# A Helical Minibinder Against Ribosomal Protein eS6

The target is small ribosomal subunit protein eS6 from Halolamina: MAELKLVVSDPDTGNTYQTEVDGQDANRFLGRSLGEEVDGDVVGLSESTLKLTGGSDAAGRPMREDVAGSDLKQLLLEGGVGYHPEKDGERRRVTVRGAEFSEESAQVNAMVLGDEDVAAAFGEGDDEDAE

The starting design is a 94-residue minibinder: DRRREEARRKFREFLDEVMEVFRGGEFEKFLDVLIEFFNELSEILEDGEYMVDLFNEFFDTFTYYLYSDEDKEEMAEKMREDMEEKFEEFLRAV

Structure prediction before any mutation:
């Protein structure tokens, strides 16, 4: 059974929302990779798309766009995201997942592409009269 | 300016929470803390540009250090330093 936590960011406002999807809605992400787009109607944004920007498994092992497949891989990193090379020439082993979403995926980071009111779709119209 | 000062104050609070969560290995709590911080930050700065980029950088920084094969306390301190550098770079951009 696929159950995914969706973390959805609105680049127009900078706000971030989360929700959970399961069943057919969660299955829309299987086989997709980071950088691809998914129809926004899974979160009530039928005229928008979601660009897949990140994700992880249940333990939080991050997905990495330039790693093929969906399996765990150990990488040797000298610098870049998540590693600061304070010691000259030193590499570190980190564990990541490949870029493809699978049954092991538990959490998705996505960015809204479109002009719809994202806050309204998540029931958070704070800029009007929200609680 | 005053908005940047307030953002730095919230960032320090966020970072203290993240350090506790990191030491406990509690990835789900990290997501909650991260989302709350970015929603507070967007209210303070009233500018969404670069927010998604910073969100993704903080997400990656936490998760990459969490699953490195080195000492947890050493990784926590490196994570703190990286997030501080990324946050200051972000503030320069906005």
């Amino acid at each position: 059974m696929a159950e995914l936590k969706l973390v959805v960011s609105d680049p127009d406002t900078g706000n971030t929302y989360q929700t959970e999807v399961d069943g057919q809605d969660a299955n829309r992400f299987l086989g997709r990779s980071l950088g691809e787009e998914v129809d926004g109607d899974v979160v009530g944004l039928s005229e928008s798309t979601l660009k897949l920007t990140g994700g992880s498994d249940a333990a939080g092992r991050p997905m990495r766009e330039d790693v093929a497949g969906s399996d765990l891989k150990q990488l040797l990193l000298e610098g870049g995201v998540g590693y600061h090379p304070e010691k000259d020439g030193e590499r570190r082993r980190v564990t990541v997942r490949g870029a493809e979403f699978s049954e092991e995926s538990a959490q998705v980071n996505a960015m809204v592409l479109g002009d719809e009111d994202v806050a309204a779709a998540f029931g958070e119209g704070d800029d009007e009269d929200a609680e | 300016d005053r908005r940047r000062e307030e953002a730095r104050r919230k960032f320090r609070e966020f970072l203290d929470e993240v350090m506790e969560v990191f030491r406990g290995g509690e990835f789900e709590k990290f997501l909650d803390v991260l989302i709350e911080f970015f929603n507070e930050l967007s209210e303070i700065l009233e500018d969404g540009e670069y927010m998604v980029d910073l969100f993704n950088e903080f997400f990656d920084t936490f998760t990459y250090y969490l699953y490195s094969d080195e000492d947890k306390e050493e990784m926590a301190e490196k994570m703190r330093e990286d997030m501080e550098e990324k946050f200051e770079e972000f503030l320069r951009a906005v």

The site spans several strands and their adjoining loops. Binder helix 2 lies along target G14 to Q18, helix 3 runs from target P11 to a largely nonpolar patch around target P62 and V94, and the following loop and helix 4 face target R92. Residues not identified as the target's belong to the binder. Every verdict on binding comes from a predicted interface, so structures and outcomes alike are computed, not measured.

## 1. L31V, E49R and M75I

Built from the starting design, the L31V, E49R, M75I variant is predicted to be the stronger binder. V31 keeps leucine's contact with target Q107, while I75 eases away from target R92. R49 gains a backbone-to-backbone hydrogen bond with target P11, which glutamate only grazed. That bond may help, but no mutation is isolated, and all three carry forward.

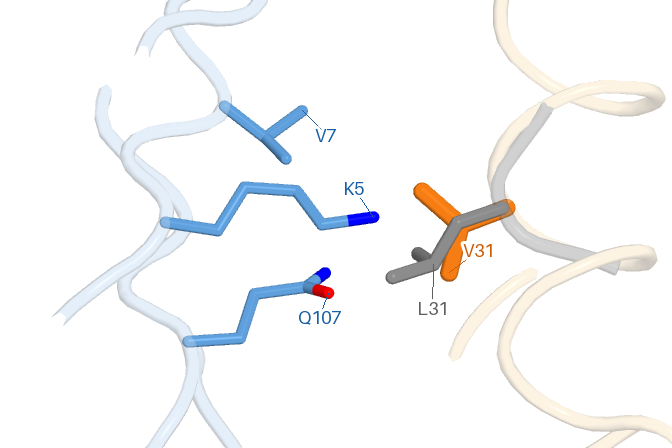
L31V is shown with the old side chain gray, the new one orange, and target K5, V7 and Q107 blue. The close-ups each come from a single predicted structure, whose polar contacts are dashed; only those that persist from model to model count as bonds in the text.

## 2. Y64H, E81G and E85I

The model suggests that Y64H, E81G and E85I leave affinity lower than before. H64 retains the hydrogen bond to target R64 but loses tyrosine's packing against target L77, V94 and V96. This plausibly outweighs removing E81 from beside the like-charged target E86 and settling I85 against target H84.

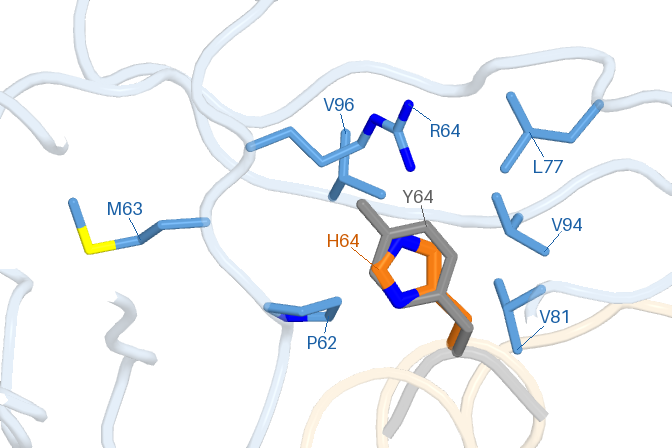
Y64H is shown with target P62, R64, L77, V94 and V96.

## 3. M51L

Against the best design so far, M51L is predicted to make a better binder. Leucine rests on target G14 as methionine did, while nearby R49 gains packing with target P11 and M111, and some contacts elsewhere lapse. The branched, less flexible side chain may seat this end of helix 3 more favorably. M51L carries forward.

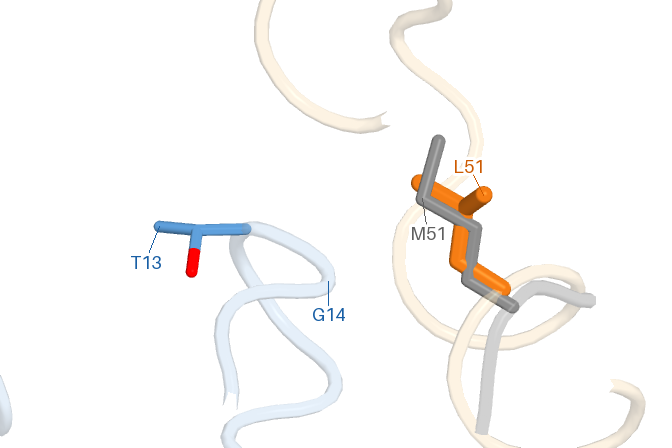
M51L is shown with target T13 and G14.

## 4. Y64L

If Y64L is engineered into this binder, the target is expected to find it a looser partner. Leucine still meets target L77 and V94, but gives up target P62, V81 and V96 and the hydrogen bond to target R64. Hydrophobicity alone seems insufficient without tyrosine's broad ring and polar tip.

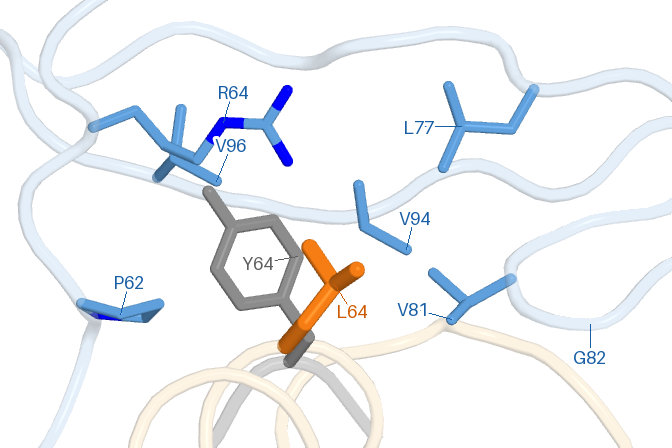
Y64L appears among target P62, R64, L77, V81, V94 and V96.

## 5. D60F, T63M and L66Q

If the binder takes on D60F, T63M and L66Q, its predicted engagement is severely impaired. F60 adds packing against target P62 and V81, M63 stays on target P62, and position 66 remains without a lasting contact. Y64, however, loses its hold on target P62 and R64, so the added bulk may disturb an existing anchor.

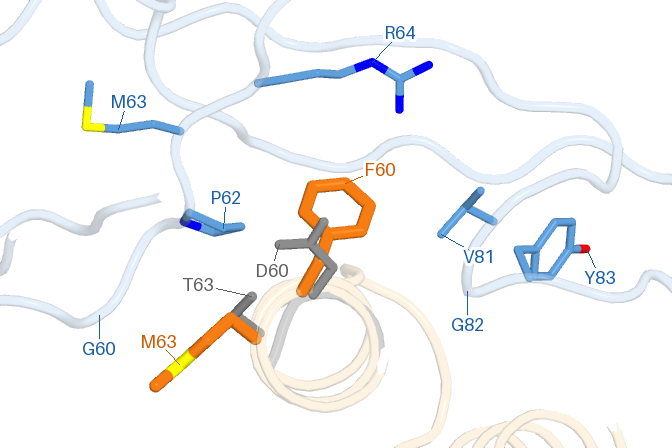
D60F and T63M are shown with target P62, R64 and V81.

## 6. Y65G, L66G and E70N

Engineered into the best design so far, Y65G, L66G and E70N greatly loosen modelled binding. Position 65 loses its packing on target V81, neutral N70 forfeits the salt bridge to target R92, and D69 loses its backbone hydrogen bond to target R93. Adjacent glycines may also fray helix 3.

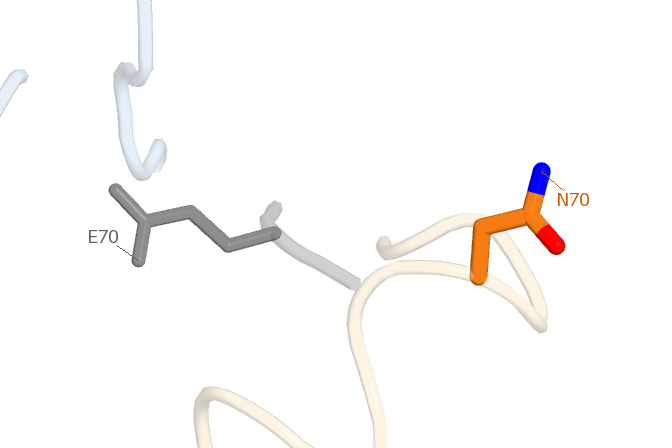
E70N is shown with the old binder laid onto the new pose and no target residue close enough to draw.

## 7. V31Y, S42N and T61K

The V31Y, S42N, T61K variant is computed to be a much weaker binder. It has no reliable placement, so its contacts cannot be read. Previously V31 sat lightly against target K5, V7 and Q107, and S42 hydrogen-bonded to target N15. Crowding by tyrosine is one possible cause.

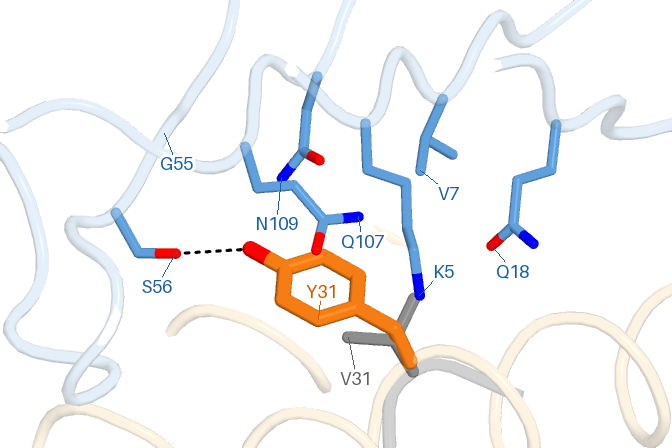
V31Y is shown with target K5, V7 and Q107.

## 8. D60F

The model suggests that D60F alone lowers affinity. Aspartate had no lasting target contact, and phenylalanine only brushes target M63 and V81. As in variant 5, Y64 loses its hydrogen bond to target R64, which suggests that a ring at position 60 interferes with it.

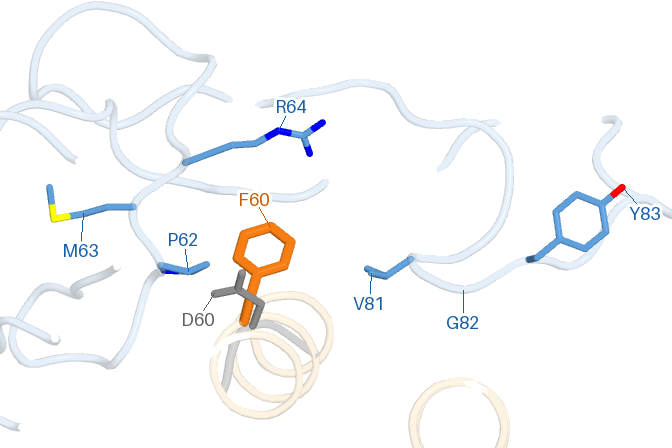
D60F is shown with target M63, R64 and V81.

## 9. G48P, T63M and Y65R

Against the best design so far, G48P, T63M and Y65R are predicted to leave binding about unchanged. P48 gains packing with target D12 and T13, and M63 with target G60. Meanwhile R49 releases target P11, and R65 trades contact with target V81 for a place near the like-charged target R92. Gains and losses may cancel, and the mutations are not kept.

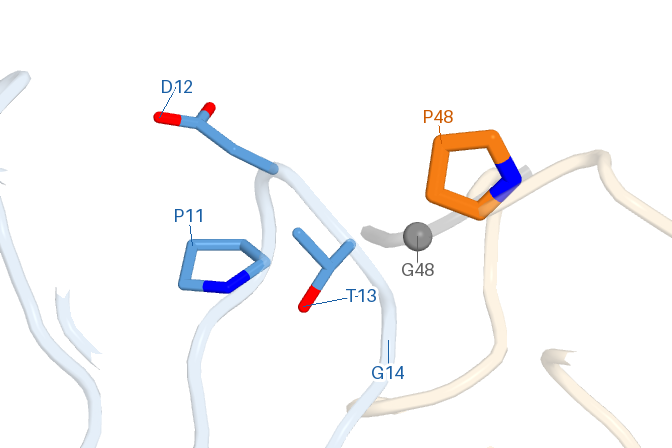
G48P is shown beside target P11 to G14.

## 10. E57K, E85N and K86L

With E57K, E85N and K86L, the binder is expected to be a looser partner. Positions 57 and 86 make only glancing contacts before and after. The clearest loss is the salt bridge from E85 to target K87, which uncharged asparagine cannot replace, though its share of the outcome is uncertain.

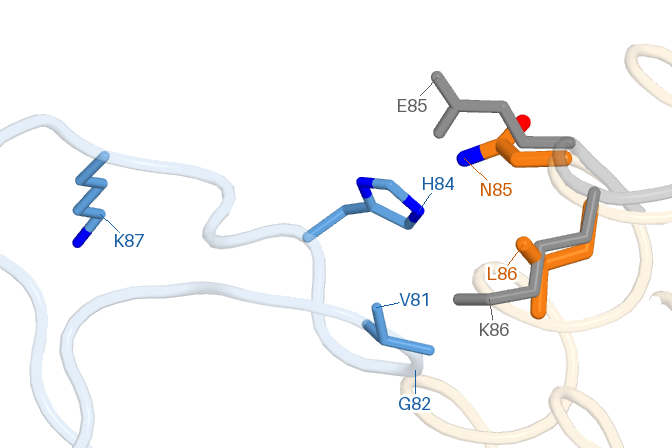
E85N and K86L are shown with target V81, G82, H84 and K87.

## 11. E40Q

If the binder takes on E40Q, its engagement is predicted to suffer. Neither side chain holds a steady contact with the target, and the only change is new packing between D82 and target G82. The contacts do not explain this result.

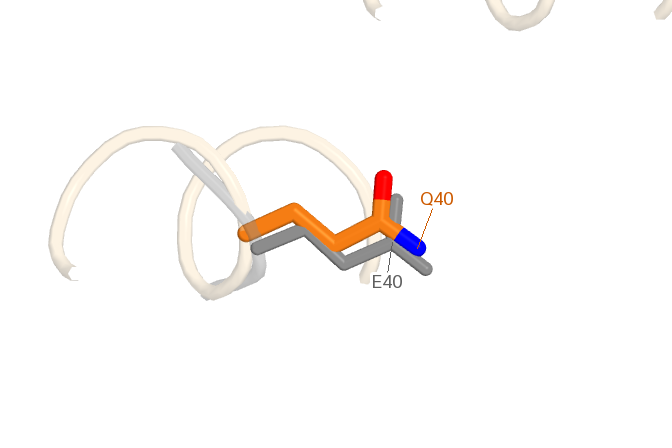
E40Q is shown with no target residue near enough to draw.

## 12. G48P

Introduced alone, G48P sharply loosens modelled binding. Proline presses on target D12 and T13, which glycine only skimmed, and R49 loses its backbone bond and packing with target P11. The rigid ring may fit this loop poorly. Yet variant 9 shows the same shifts without the penalty, so its other mutations may compensate.

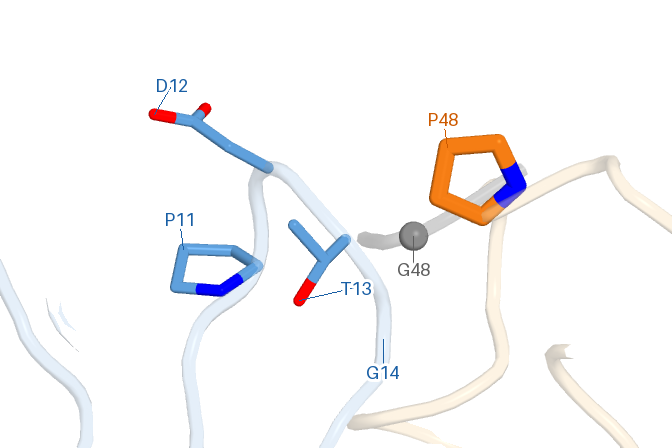
G48P appears with target P11, D12, T13 and G14.

## 13. L66Q

The L66Q variant is predicted to be a far weaker binder than the best design so far. Neither residue steadily touches the target, so contacts offer no explanation. Leucine may support the binder's own fold, and its loss could also contribute to the outcomes of variants 5 and 6.

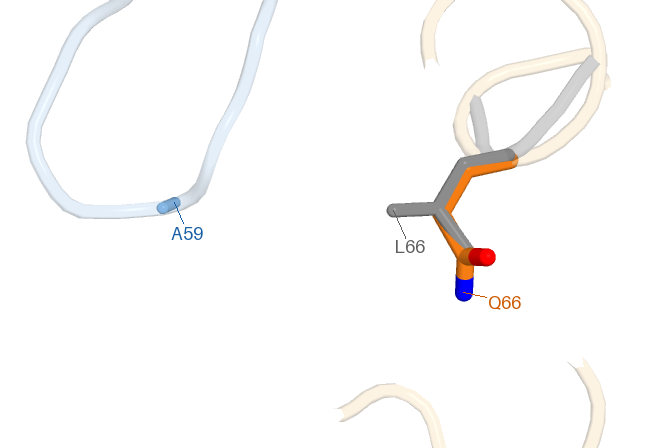
L66Q is shown with target A59.

## 14. F38W, G48F and F59Y

The model suggests that F38W, G48F and F59Y leave affinity far lower. No dependable bound arrangement emerges. All three enlarge residues at the interface: F38 and G48 lay beside target G14, and F59 against target G55 and N109. Overfilling is plausible, but no single mutation can be blamed.

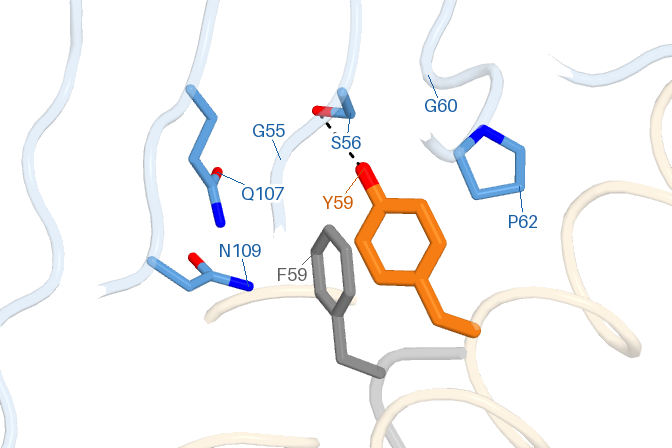
F59Y is shown with target G55, Q107 and N109.

## 15. N56L, D60I and Y64A

Against the best design so far, N56L, D60I and Y64A are predicted to make a much poorer binder. L56 replaces a hydrogen bond to target T53 with simple packing, and I60 scarcely reaches target V81. A64 surrenders nearly all of tyrosine's contacts, probably leaving the nonpolar patch poorly covered.

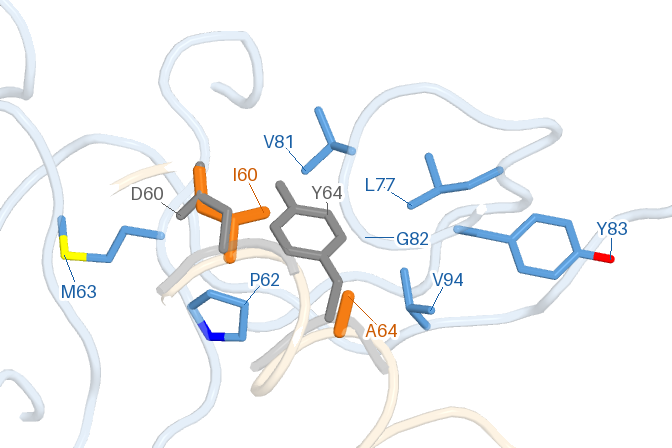
Y64A and D60I are shown with target P62, L77, V81 and V94.

## 16. D32T, E57K and E85N

Given D32T, E57K and E85N, the binder is expected to hold the target more loosely. T32 loses aspartate's hydrogen bond to target Q18, and K57 finds no steady partner. N85 meets target Y83 but lacks the salt bridge to target K87. Either polar loss could matter.

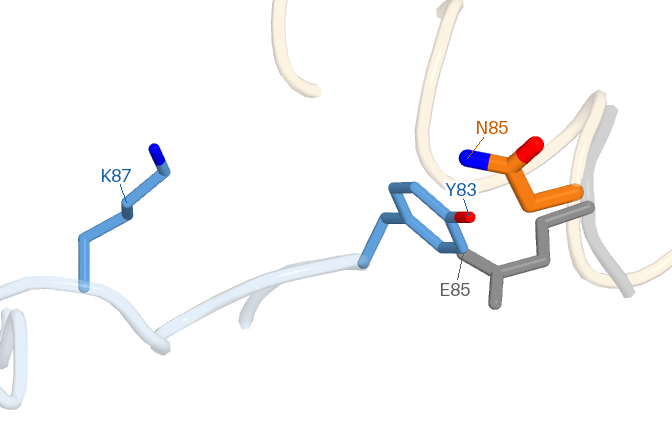
E85N is shown with target Y83 and K87.

## 17. F27N, I35S and G48Y

If the binder takes on F27N, I35S and G48Y, its computed engagement is greatly impaired. The model cannot place it with confidence. Small polar residues replace F27, which covered target A59 and G60, and I35, which covered target T16 and Q18. Lost packing may combine with crowding by Y48.

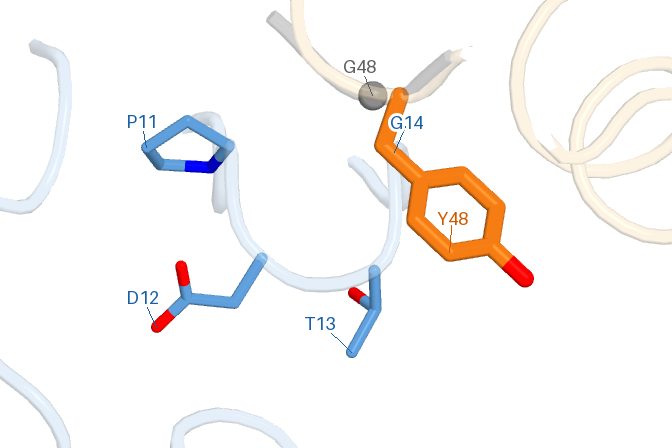
G48Y is shown beside target P11 to G14.

## 18. F27S, Y65L and D69T

Engineered into the best design so far, F27S, Y65L and D69T greatly loosen predicted binding. S27 no longer reaches target A59 and G60, position 65 shifts from target V81 to target R92, and T69 loses the backbone bond to target R93. These separate disruptions may add up.

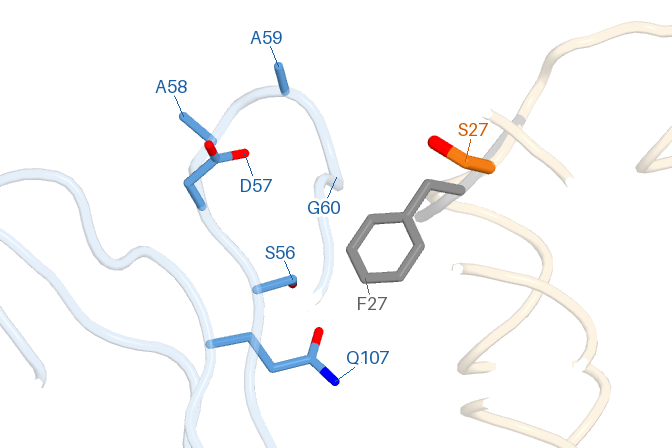
F27S is shown with target S56, A59 and G60.

## 19. F27K, Y64L and E70D

The F27K, Y64L, E70D variant is predicted to be the weaker binder. K27 preserves packing with target A59 and G60, presumably through its aliphatic stem. L64 again loses target P62, R64 and V96. D70 keeps glutamate's charge but not its salt bridge to target R92, suggesting that reach matters too.

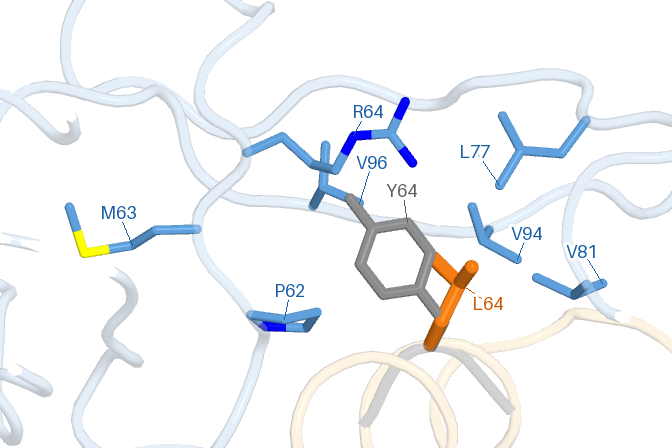
Y64L is shown with target P62, R64, L77, V81, V94 and V96.

## What the target wants from a binder

The best design overall is variant 3, which carries L31V, E49R, M51L and M75I and is predicted to bind far better than the start, with a confidently modelled interface: DRRREEARRKFREFLDEVMEVFRGGEFEKFVDVLIEFFNELSEILEDGRYLVDLFNEFFDTFTYYLYSDEDKEEIAEKMREDMEEKFEEFLRAV

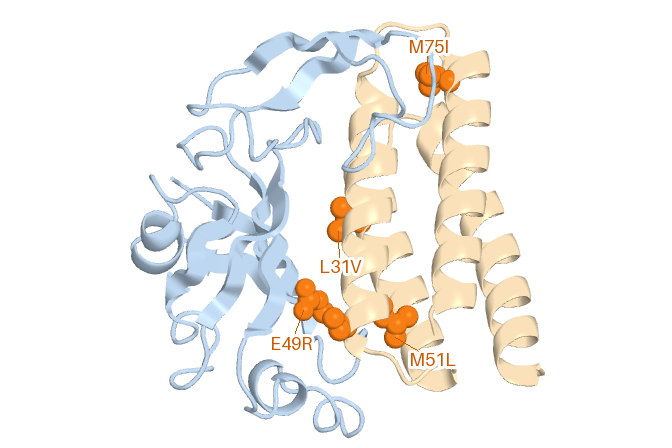
The final complex shows the target in pale blue, the binder in pale orange, and side chains that differ from the start as orange spheres.

The predictions favor tyrosine at position 64, covering target P62, L77, V81, V94 and V96 while hydrogen-bonding to target R64. They also prefer leucine to methionine at 51, against target G14. Nonpolar F27, I35, V52, F55 and F59, along with Y67, supply much of the remaining packing, though none is tested alone.

The favored design surrounds this packing with polar links. D32, N39, S42 and N56 hydrogen-bond to target Q18, T16, N15 and T53 respectively, and the backbones of R49 and D69 bond to target P11 and R93. Glutamates at 70 and 85 reach target R92 and K87, although the evidence for them comes from combined mutations.

The predictions generally disfavor replacing the compact G48, adding hydrophobic bulk at 60, or shrinking Y64. They also favor keeping L66 and E40, a reminder that a residue without a steady target contact is not necessarily free to change.